The starting design was a helical minibinder of 89 residues, set against an acylphosphatase from Obtectomera. All structures and binding effects described here came from structure-based prediction rather than measurement.

Target sequence: MMAVNKVNSVTADFEVFGKVQGVFFRKFTQKKALELGLKGWVMNTAQGTVIGQLQGPSTAVDDMKLWLQKVGSPKSKIEKAAFRNEGNIKCCAFRTFEIRK

Starting binder sequence: GRAERQAAIDKLAQEMSDLAEKKADEAIEAKRKLGDSEAVEAEHEKITKELEPEYRKAAEKYLDVLGPEKVEELIQEYLPLFRMFQASL

A model of the two together, with the target as the first chain:
Amino acid sequence: MMAVNKVNSVTADFEVFGKVQGVFFRKFTQKKALELGLKGWVMNTAQGTVIGQLQGPSTAVDDMKLWLQKVGSPKSKIEKAAFRNEGNIKCCAFRTFEIRK
Amino acid sequence: GRAERQAAIDKLAQEMSDLAEKKADEAIEAKRKLGDSEAVEAEHEKITKELEPEYRKAAEKYLDVLGPEKVEELIQEYLPLFRMFQASL
Repeated sequence: MMAVNKVNSVTADFEVFGKVQGVFFRKFTQKKALELGLKGWVMNTAQGTVIGQLQGPSTAVDDMKLWLQKVGSPKSKIEKAAFRNEGNIKCCAFRTFEIRK
Repeated sequence: GRAERQAAIDKLAQEMSDLAEKKADEAIEAKRKLGDSEAVEAEHEKITKELEPEYRKAAEKYLDVLGPEKVEELIQEYLPLFRMFQASL
């Protein structure tokens, strides 16, 4: 039986502030997360922000955090991205990266 | 007033973003299946052409507040945004 590499994964919750709703932000977030091999979810809030969770290899999560802070979707204007509940996890809780409504 | 007009812009932008999200899944699947640049580009253009009338339908209820010139401007802003998403795949 071939050895299976164990994933040493991290989790982070995020909230992005700015002009981030109505600018395709959730779909670009999903695309970027899937490109990086991350699991989790993203949604719009009633407060005008975008929130979600990121789970996966620490380097991919770091890349995604930078993207959420500095890049976003082409028409977004990011004021800040906040991260909370960061820590190590043994298994991702999600099978993919989804947009929640 | 000015606040009412801005609210209509924001609502239409949100509706167009939601419509595009549904079409984006088709674009992702086309890229996964076809892989090649020529075939995928044609399928992605077909998907964009299907999205445009959905944008125009969504915009109809905002014509009185925004006027046809602003509605066209918004549609012509959001279609290339969707094309940018497809090109990024």

The binder met the target with its first and third helices. Along helix 1, Asp18 and Glu21 formed salt bridges with target Arg26, Asp25 paired with target Lys27, and Ser17 hydrogen-bonded to the backbone of target Gly22. Target Phe24, in the same loop as Gly22, lay among binder Ala20, Glu21, Leu81, Phe82 and Phe85. Helix 3 also covered Pro74 and Lys75 in another target loop, and Lys27, Phe28 and Lys31 in a target helix.

## Ser88 to Trp

The mutant with Ser88 changed to Trp behaved in the prediction as a compromised binder, and the starting design remained the current lead. Near the end of helix 3, serine had only grazed target Phe28 and Lys31. Tryptophan lay against both and reached target Lys32, but binder Ser17 lost its hydrogen bond to target Gly22. The bulky ring may have shifted the binder's seating, offsetting the added contact.

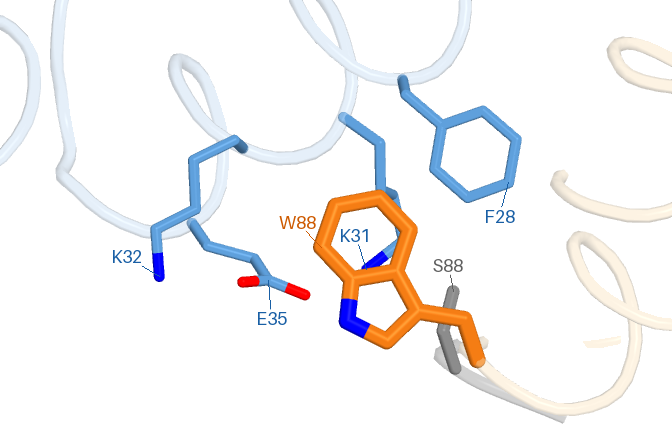
Ser88 to Trp beside target Phe28, Lys31, Lys32 and Glu35, with the old side chain gray, the new one orange and target residues blue. Throughout, dashed lines are the polar contacts of just the one model drawn; the description keeps to bonds found in a majority of the models.

## Glu21 to Gln

In predicted binding, the Glu21 to Gln mutant was severely impaired, and it was set aside. From helix 1, the glutamate had rested against target Phe24 and Lys27 while pairing with target Arg26. With glutamine, the binder could not be placed reliably. Since the two side chains are similar in size, the lost negative charge was the likely cause.

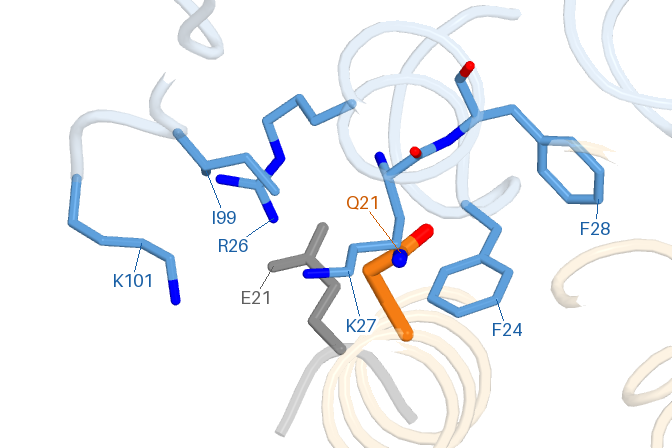
Glu21 to Gln, laid onto the earlier design's pose, with target Phe24, Arg26, Lys27, Phe28, Ile99 and Lys101.

## Ala13 to Glu

Ala13 to Glu left the design a much stronger predicted binder, and this mutant became the current lead. The helix 1 alanine had scarcely reached target Gly22, whereas glutamate extended to form a salt bridge with target Lys19. Engaging another positive group on the target apparently outweighed the loss of the hydrogen bond between binder Ser17 and target Gly22.

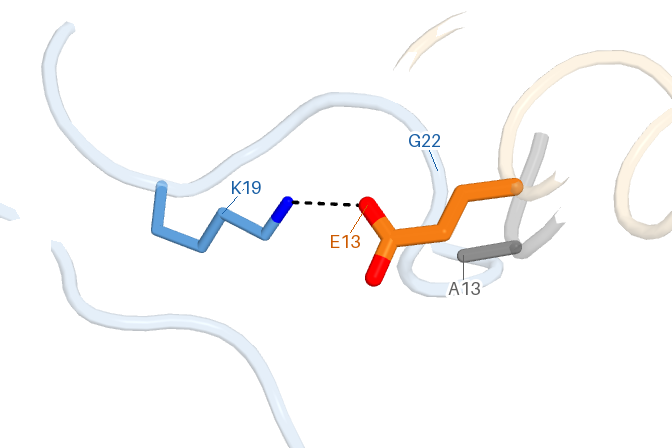
Ala13 to Glu with target Lys19 and Gly22.

## Phe85 to Val

The Phe85 to Val mutant was modelled as a badly compromised binder and was not kept. The aromatic ring on helix 3 had spanned target Phe24, Lys27, Phe28 and Lys31, a surface of rings and lysine hydrocarbon stems. No dependable arrangement of the complex emerged with valine. Although hydrophobic, it was probably too short to fill that space, and its branched shape is also less suited to a helix.

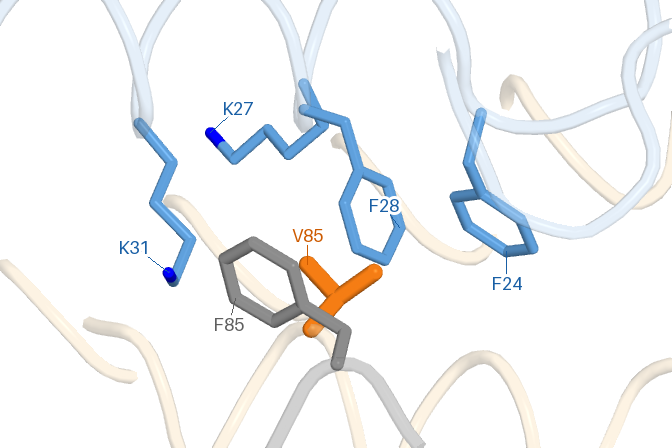
Phe85 to Val with target Phe24, Lys27, Phe28 and Lys31.

## Glu13 to Asn

Computed binding was impaired in the Glu13 to Asn mutant, so the current lead kept its glutamate. The salt bridge to target Lys19 disappeared, leaving only a glancing contact with target Gly22. Asparagine is shorter and neutral, which suggested that polarity alone could not replace the reach and charge of glutamate.

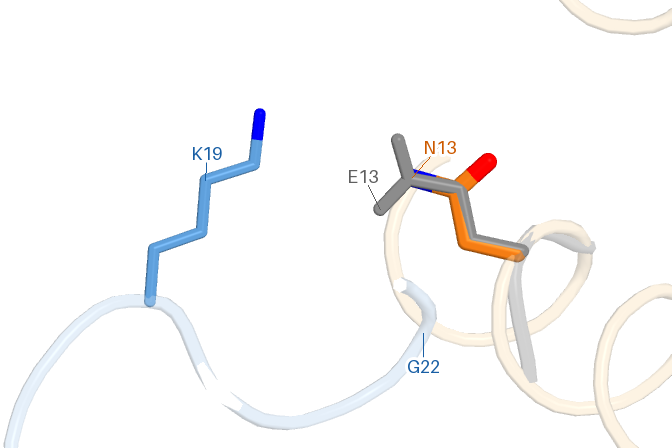
Glu13 to Asn with target Lys19 and Gly22.

## Glu13 to Gly

Glu13 to Gly made the design a far weaker binder in the prediction, and glutamate again stayed. Glycine made no lasting contact with the target. Besides the bridge to target Lys19, the binder lost a hydrogen bond from Gln14 to target Asn44 and the contacts of Leu81 with target Phe24 and Pro74. Glycine's flexibility may have loosened helix 1 and disturbed the wider interface.

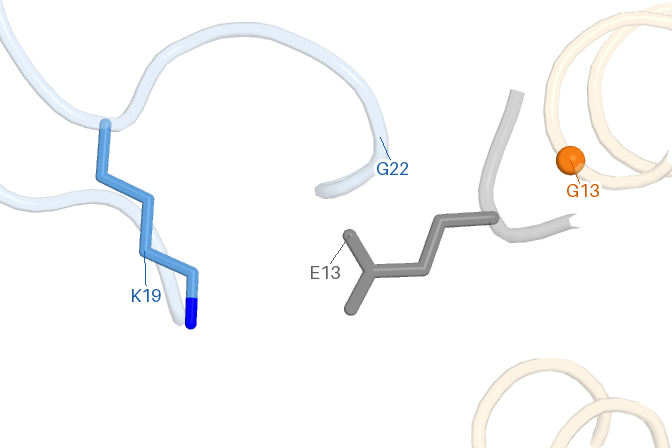
Glu13 to Gly with target Lys19 and Gly22.

## Ala20 to Gly

The Ala20 to Gly mutant behaved in the model as a severely compromised binder and was dropped. Alanine's methyl group, on helix 1, had sat against target Phe24. Glycine hardly met that ring, and binder Glu21 and Phe85 lost contact with it too. The methyl group probably both completed the enclosure of the ring and steadied the helix.

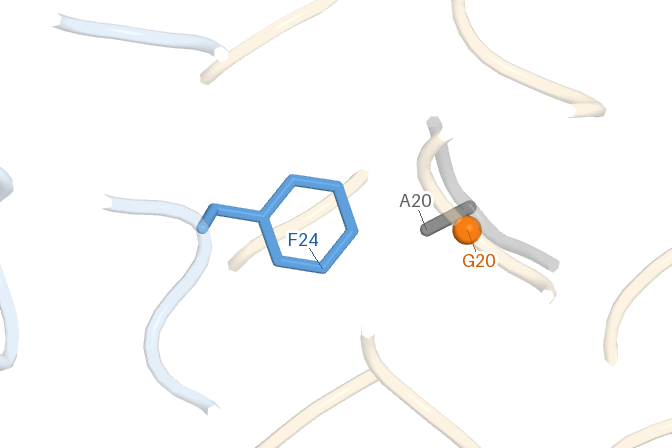
Ala20 to Gly with target Phe24.

## Leu81 to Lys

In terms of expected binding, the Leu81 to Lys mutant was greatly impaired, leaving the current lead unchanged. Leucine on helix 3 had nestled among target Val23, Phe24, Pro74 and Lys75. The mutant had no trustworthy placement on the target. Lysine would have brought a positive charge into a largely nonpolar site beside target Lys75, a plausible reason for the loss.

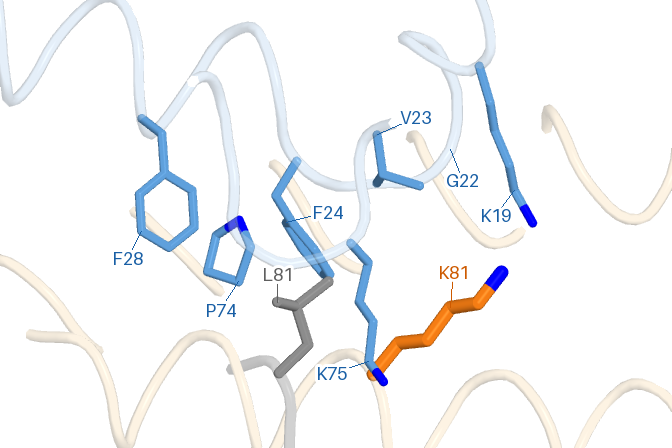
Leu81 to Lys with nearby target residues, including Val23, Phe24, Pro74 and Lys75.

## Leu81 to Met

Leu81 to Met left the design a much weaker predicted binder, and leucine was retained. Methionine still touched target Val23, Phe24 and Lys75, but no longer Pro74. That modest difference did not fully explain so large an effect. Together with the lysine mutant, it suggested that the site favored leucine's compact, branched shape as well as its hydrophobicity.

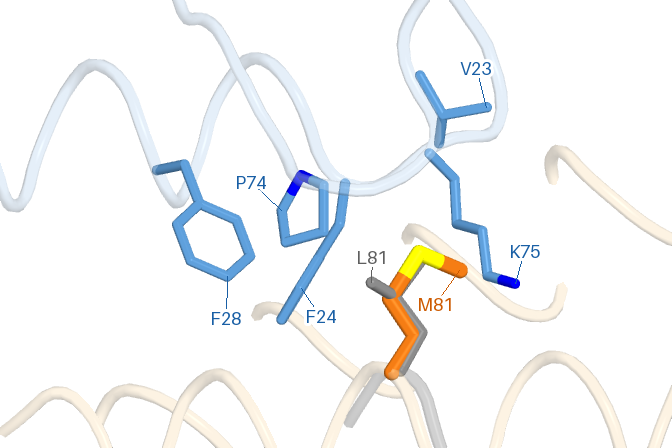
Leu81 to Met with target Val23, Phe24, Phe28, Pro74 and Lys75.

## Tyr78 to His

The Tyr78 to His mutant was predicted to bind about as well as the current lead, which stayed in place. Tyrosine on helix 3 had hydrogen-bonded to the backbone of target Gly22, while the shorter histidine only brushed that residue. The bond therefore seemed to contribute little, as can happen when water serves equally well as a partner.

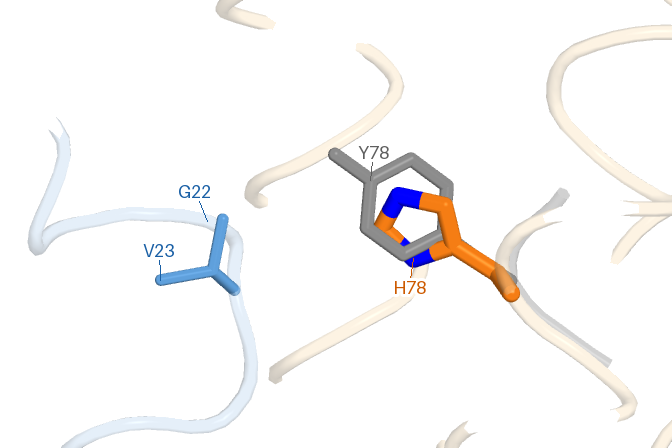
Tyr78 to His with target Gly22 and Val23.

## Asp18 to Pro

Modelled binding was severely impaired in the Asp18 to Pro mutant, which was not carried forward. Aspartate had formed a salt bridge with target Arg26, and with proline the binder's position became uncertain. Proline removes the charge and, lacking a backbone amide hydrogen, would also be expected to disrupt helix 1. This substitution could not separate the two effects.

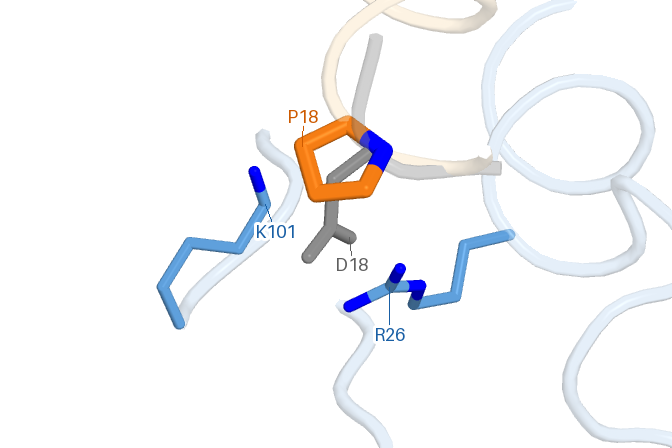
Asp18 to Pro, laid onto the earlier design's pose, with target Arg26 and Lys101.

## Ser17 to Asp

Ser17 to Asp made the design a stronger predicted binder, and it joined Glu13 in the current lead. Serine had simply rested against target Gly22. Aspartate kept that contact, touched target Phe24 and hydrogen-bonded to its backbone, and formed a salt bridge with target Arg26. A short carboxylate probably suited this part of helix 1 because it could accept hydrogen bonds from the target loop's backbone in positively charged surroundings.

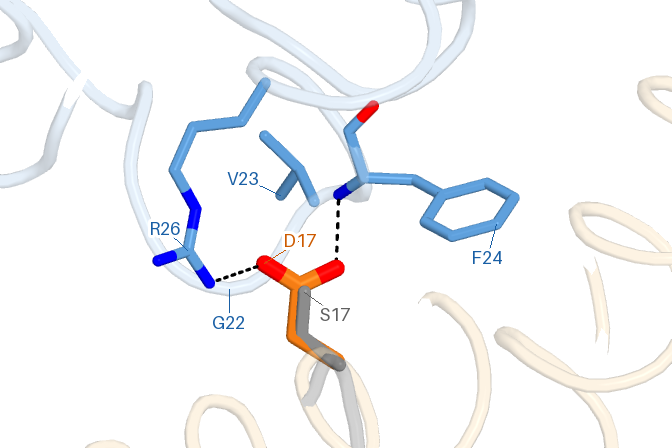
Ser17 to Asp with target Gly22, Val23, Phe24 and Arg26.

## Val71 to Leu

The Val71 to Leu mutant behaved in the computation as a compromised binder, so valine stayed. Neither side chain at this helix 3 position made sustained contact with the target. Further along the helix, binder Tyr78 left target Val23 to lie against target Gly22 and hydrogen-bond to its backbone. The larger leucine may have altered the binder's internal packing, but the contacts gave no clear explanation.

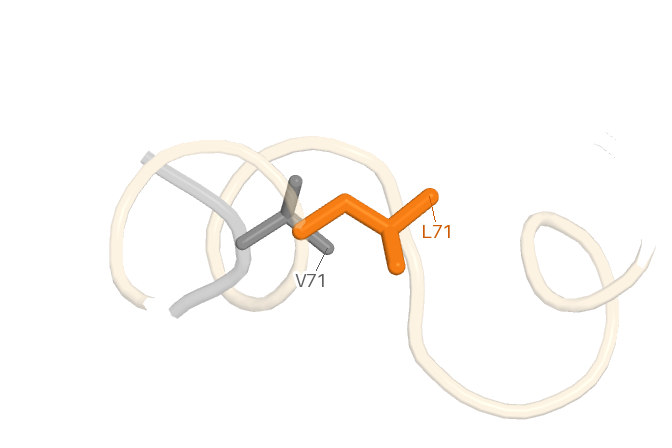
Val71 to Leu, with no target residue close enough to be drawn.

## Tyr55 to Leu

In predicted binding, the Tyr55 to Leu mutant was improved, and it became the current lead, retaining Glu13 and Asp17. This position lay in helix 2, where neither residue steadily engaged the target. Binder Asp17 gained hydrogen bonds to the backbone of target Gly22 and Val23, while giving up its salt bridge to target Arg26 and its packing against target Phe24. Binder Tyr78 lost contact with target Val23. A change within the binder may have seated Asp17 better against the loop, although these mixed shifts did not establish a cause.

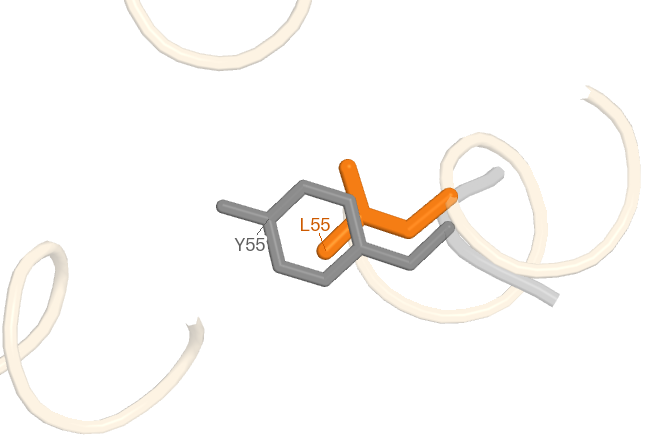
Tyr55 to Leu, with no target residue near enough to appear.

## Glu21 to Gln in a new background

Glu21 to Gln, now made in the current lead, left it a weaker predicted binder and was not adopted. Glutamate had paired with target Arg26 and Lys101 and lain against target Phe24, Lys27 and Ile99. Glutamine kept only the Ile99 contact and a hydrogen bond to Arg26, while binder Asp17 regained its packing against target Phe24. The penalty was milder than in the starting design, perhaps because the intervening substitutions helped hold the binder in place.

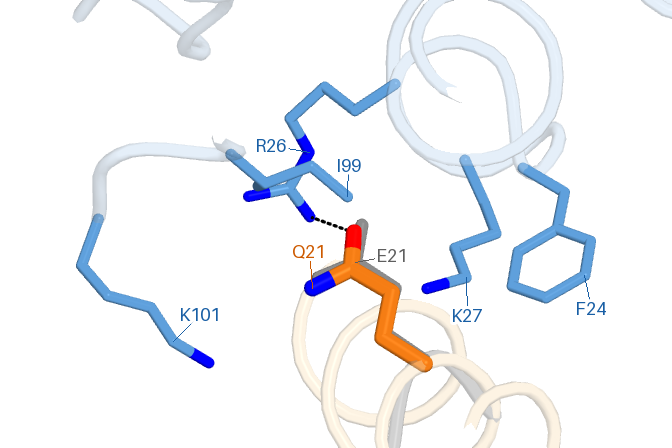
Glu21 to Gln with target Phe24, Arg26, Lys27, Ile99 and Lys101.

## Gln14 to Asn

The Gln14 to Asn mutant was modelled as a binder roughly equivalent to the current lead, which kept glutamine. The shorter amide on helix 1 preserved the hydrogen bond to target Gln21 and added another to the backbone of target Gly22. Binder Glu77 gained a backbone hydrogen bond with target Lys75, and binder Leu81 exchanged that lysine for target Phe24 and Phe28. These rearrangements apparently brought no net advantage.

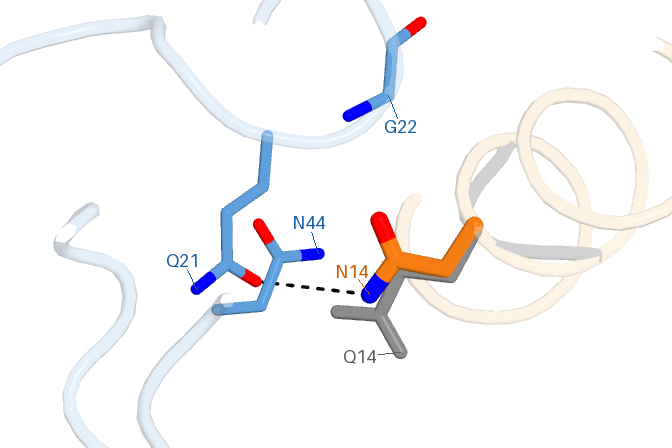
Gln14 to Asn with target Gln21, Gly22 and Asn44.

## Asp17 to Ile

Computed binding was greatly impaired in the Asp17 to Ile mutant, and aspartate was retained. Isoleucine still lay against target Gly22 but could not reproduce the hydrogen bonds to the backbone of target Gly22, Val23 and Phe24. Binder Glu13 lost its hold on target Lys19 and Gly22, and binder Gln14 its bond to target Gln21. New contacts from binder Ala24 and Leu81 to target Phe24 did not compensate, suggesting that aspartate had anchored this whole stretch of helix 1.

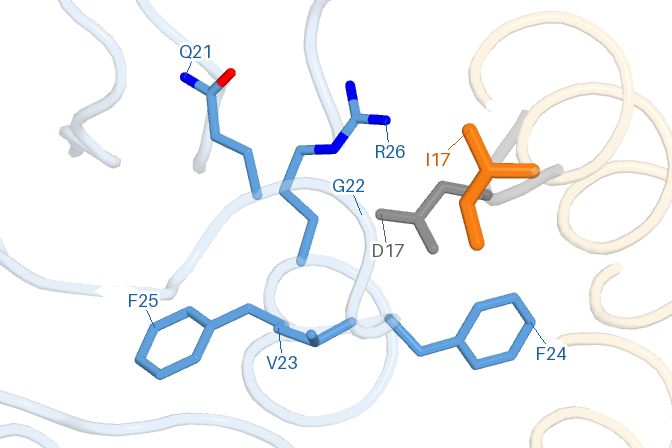
Asp17 to Ile with target Gln21, Gly22, Val23, Phe24, Phe25 and Arg26.

## The resulting design and the target's preferences

The best design carried Ala13 to Glu, Ser17 to Asp and Tyr55 to Leu. It was predicted to bind far better than the starting design, and its interface was modelled with confidence.

Final binder sequence: GRAERQAAIDKLEQEMDDLAEKKADEAIEAKRKLGDSEAVEAEHEKITKELEPELRKAAEKYLDVLGPEKVEELIQEYLPLFRMFQASL

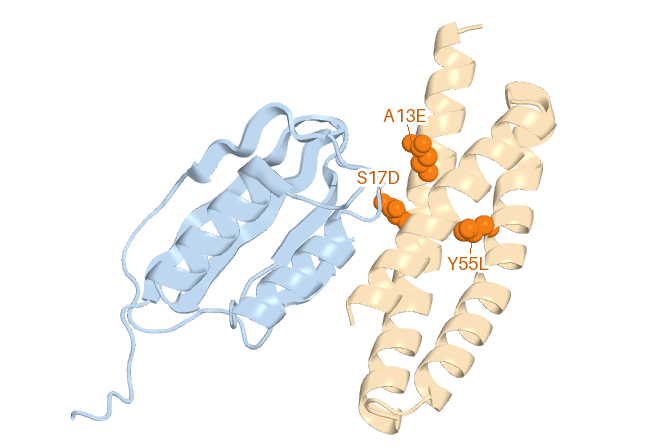
The final complex, with the target pale blue, the binder pale orange and the side chains that differ from the start as orange spheres.

The predictions favored an acidic face on binder helix 1: Glu13 reaching target Lys19, Asp18 and Glu21 pairing with target Arg26 and Lys101, and Asp17 bonding to the target backbone from Gly22 to Phe24. Beside this face, they favored closely fitted nonpolar side chains, with a small alanine at binder position 20 against target Phe24, leucine at 81 between the target loops, and phenylalanine at 85 across the target helix. Away from the interface, leucine was preferred to tyrosine at binder position 55, and valine to leucine at 71.

Binder positions 14 and 78 tolerated the related side chains tried there. The predictions argued against neutral replacements for the binder's acids at 13, 17 and 21, glycine or proline at the helix 1 sites tested, lysine or methionine at 81, valine at 85 and tryptophan at 88. Overall, they favored matching the target's charge and shape over simply adding contacts.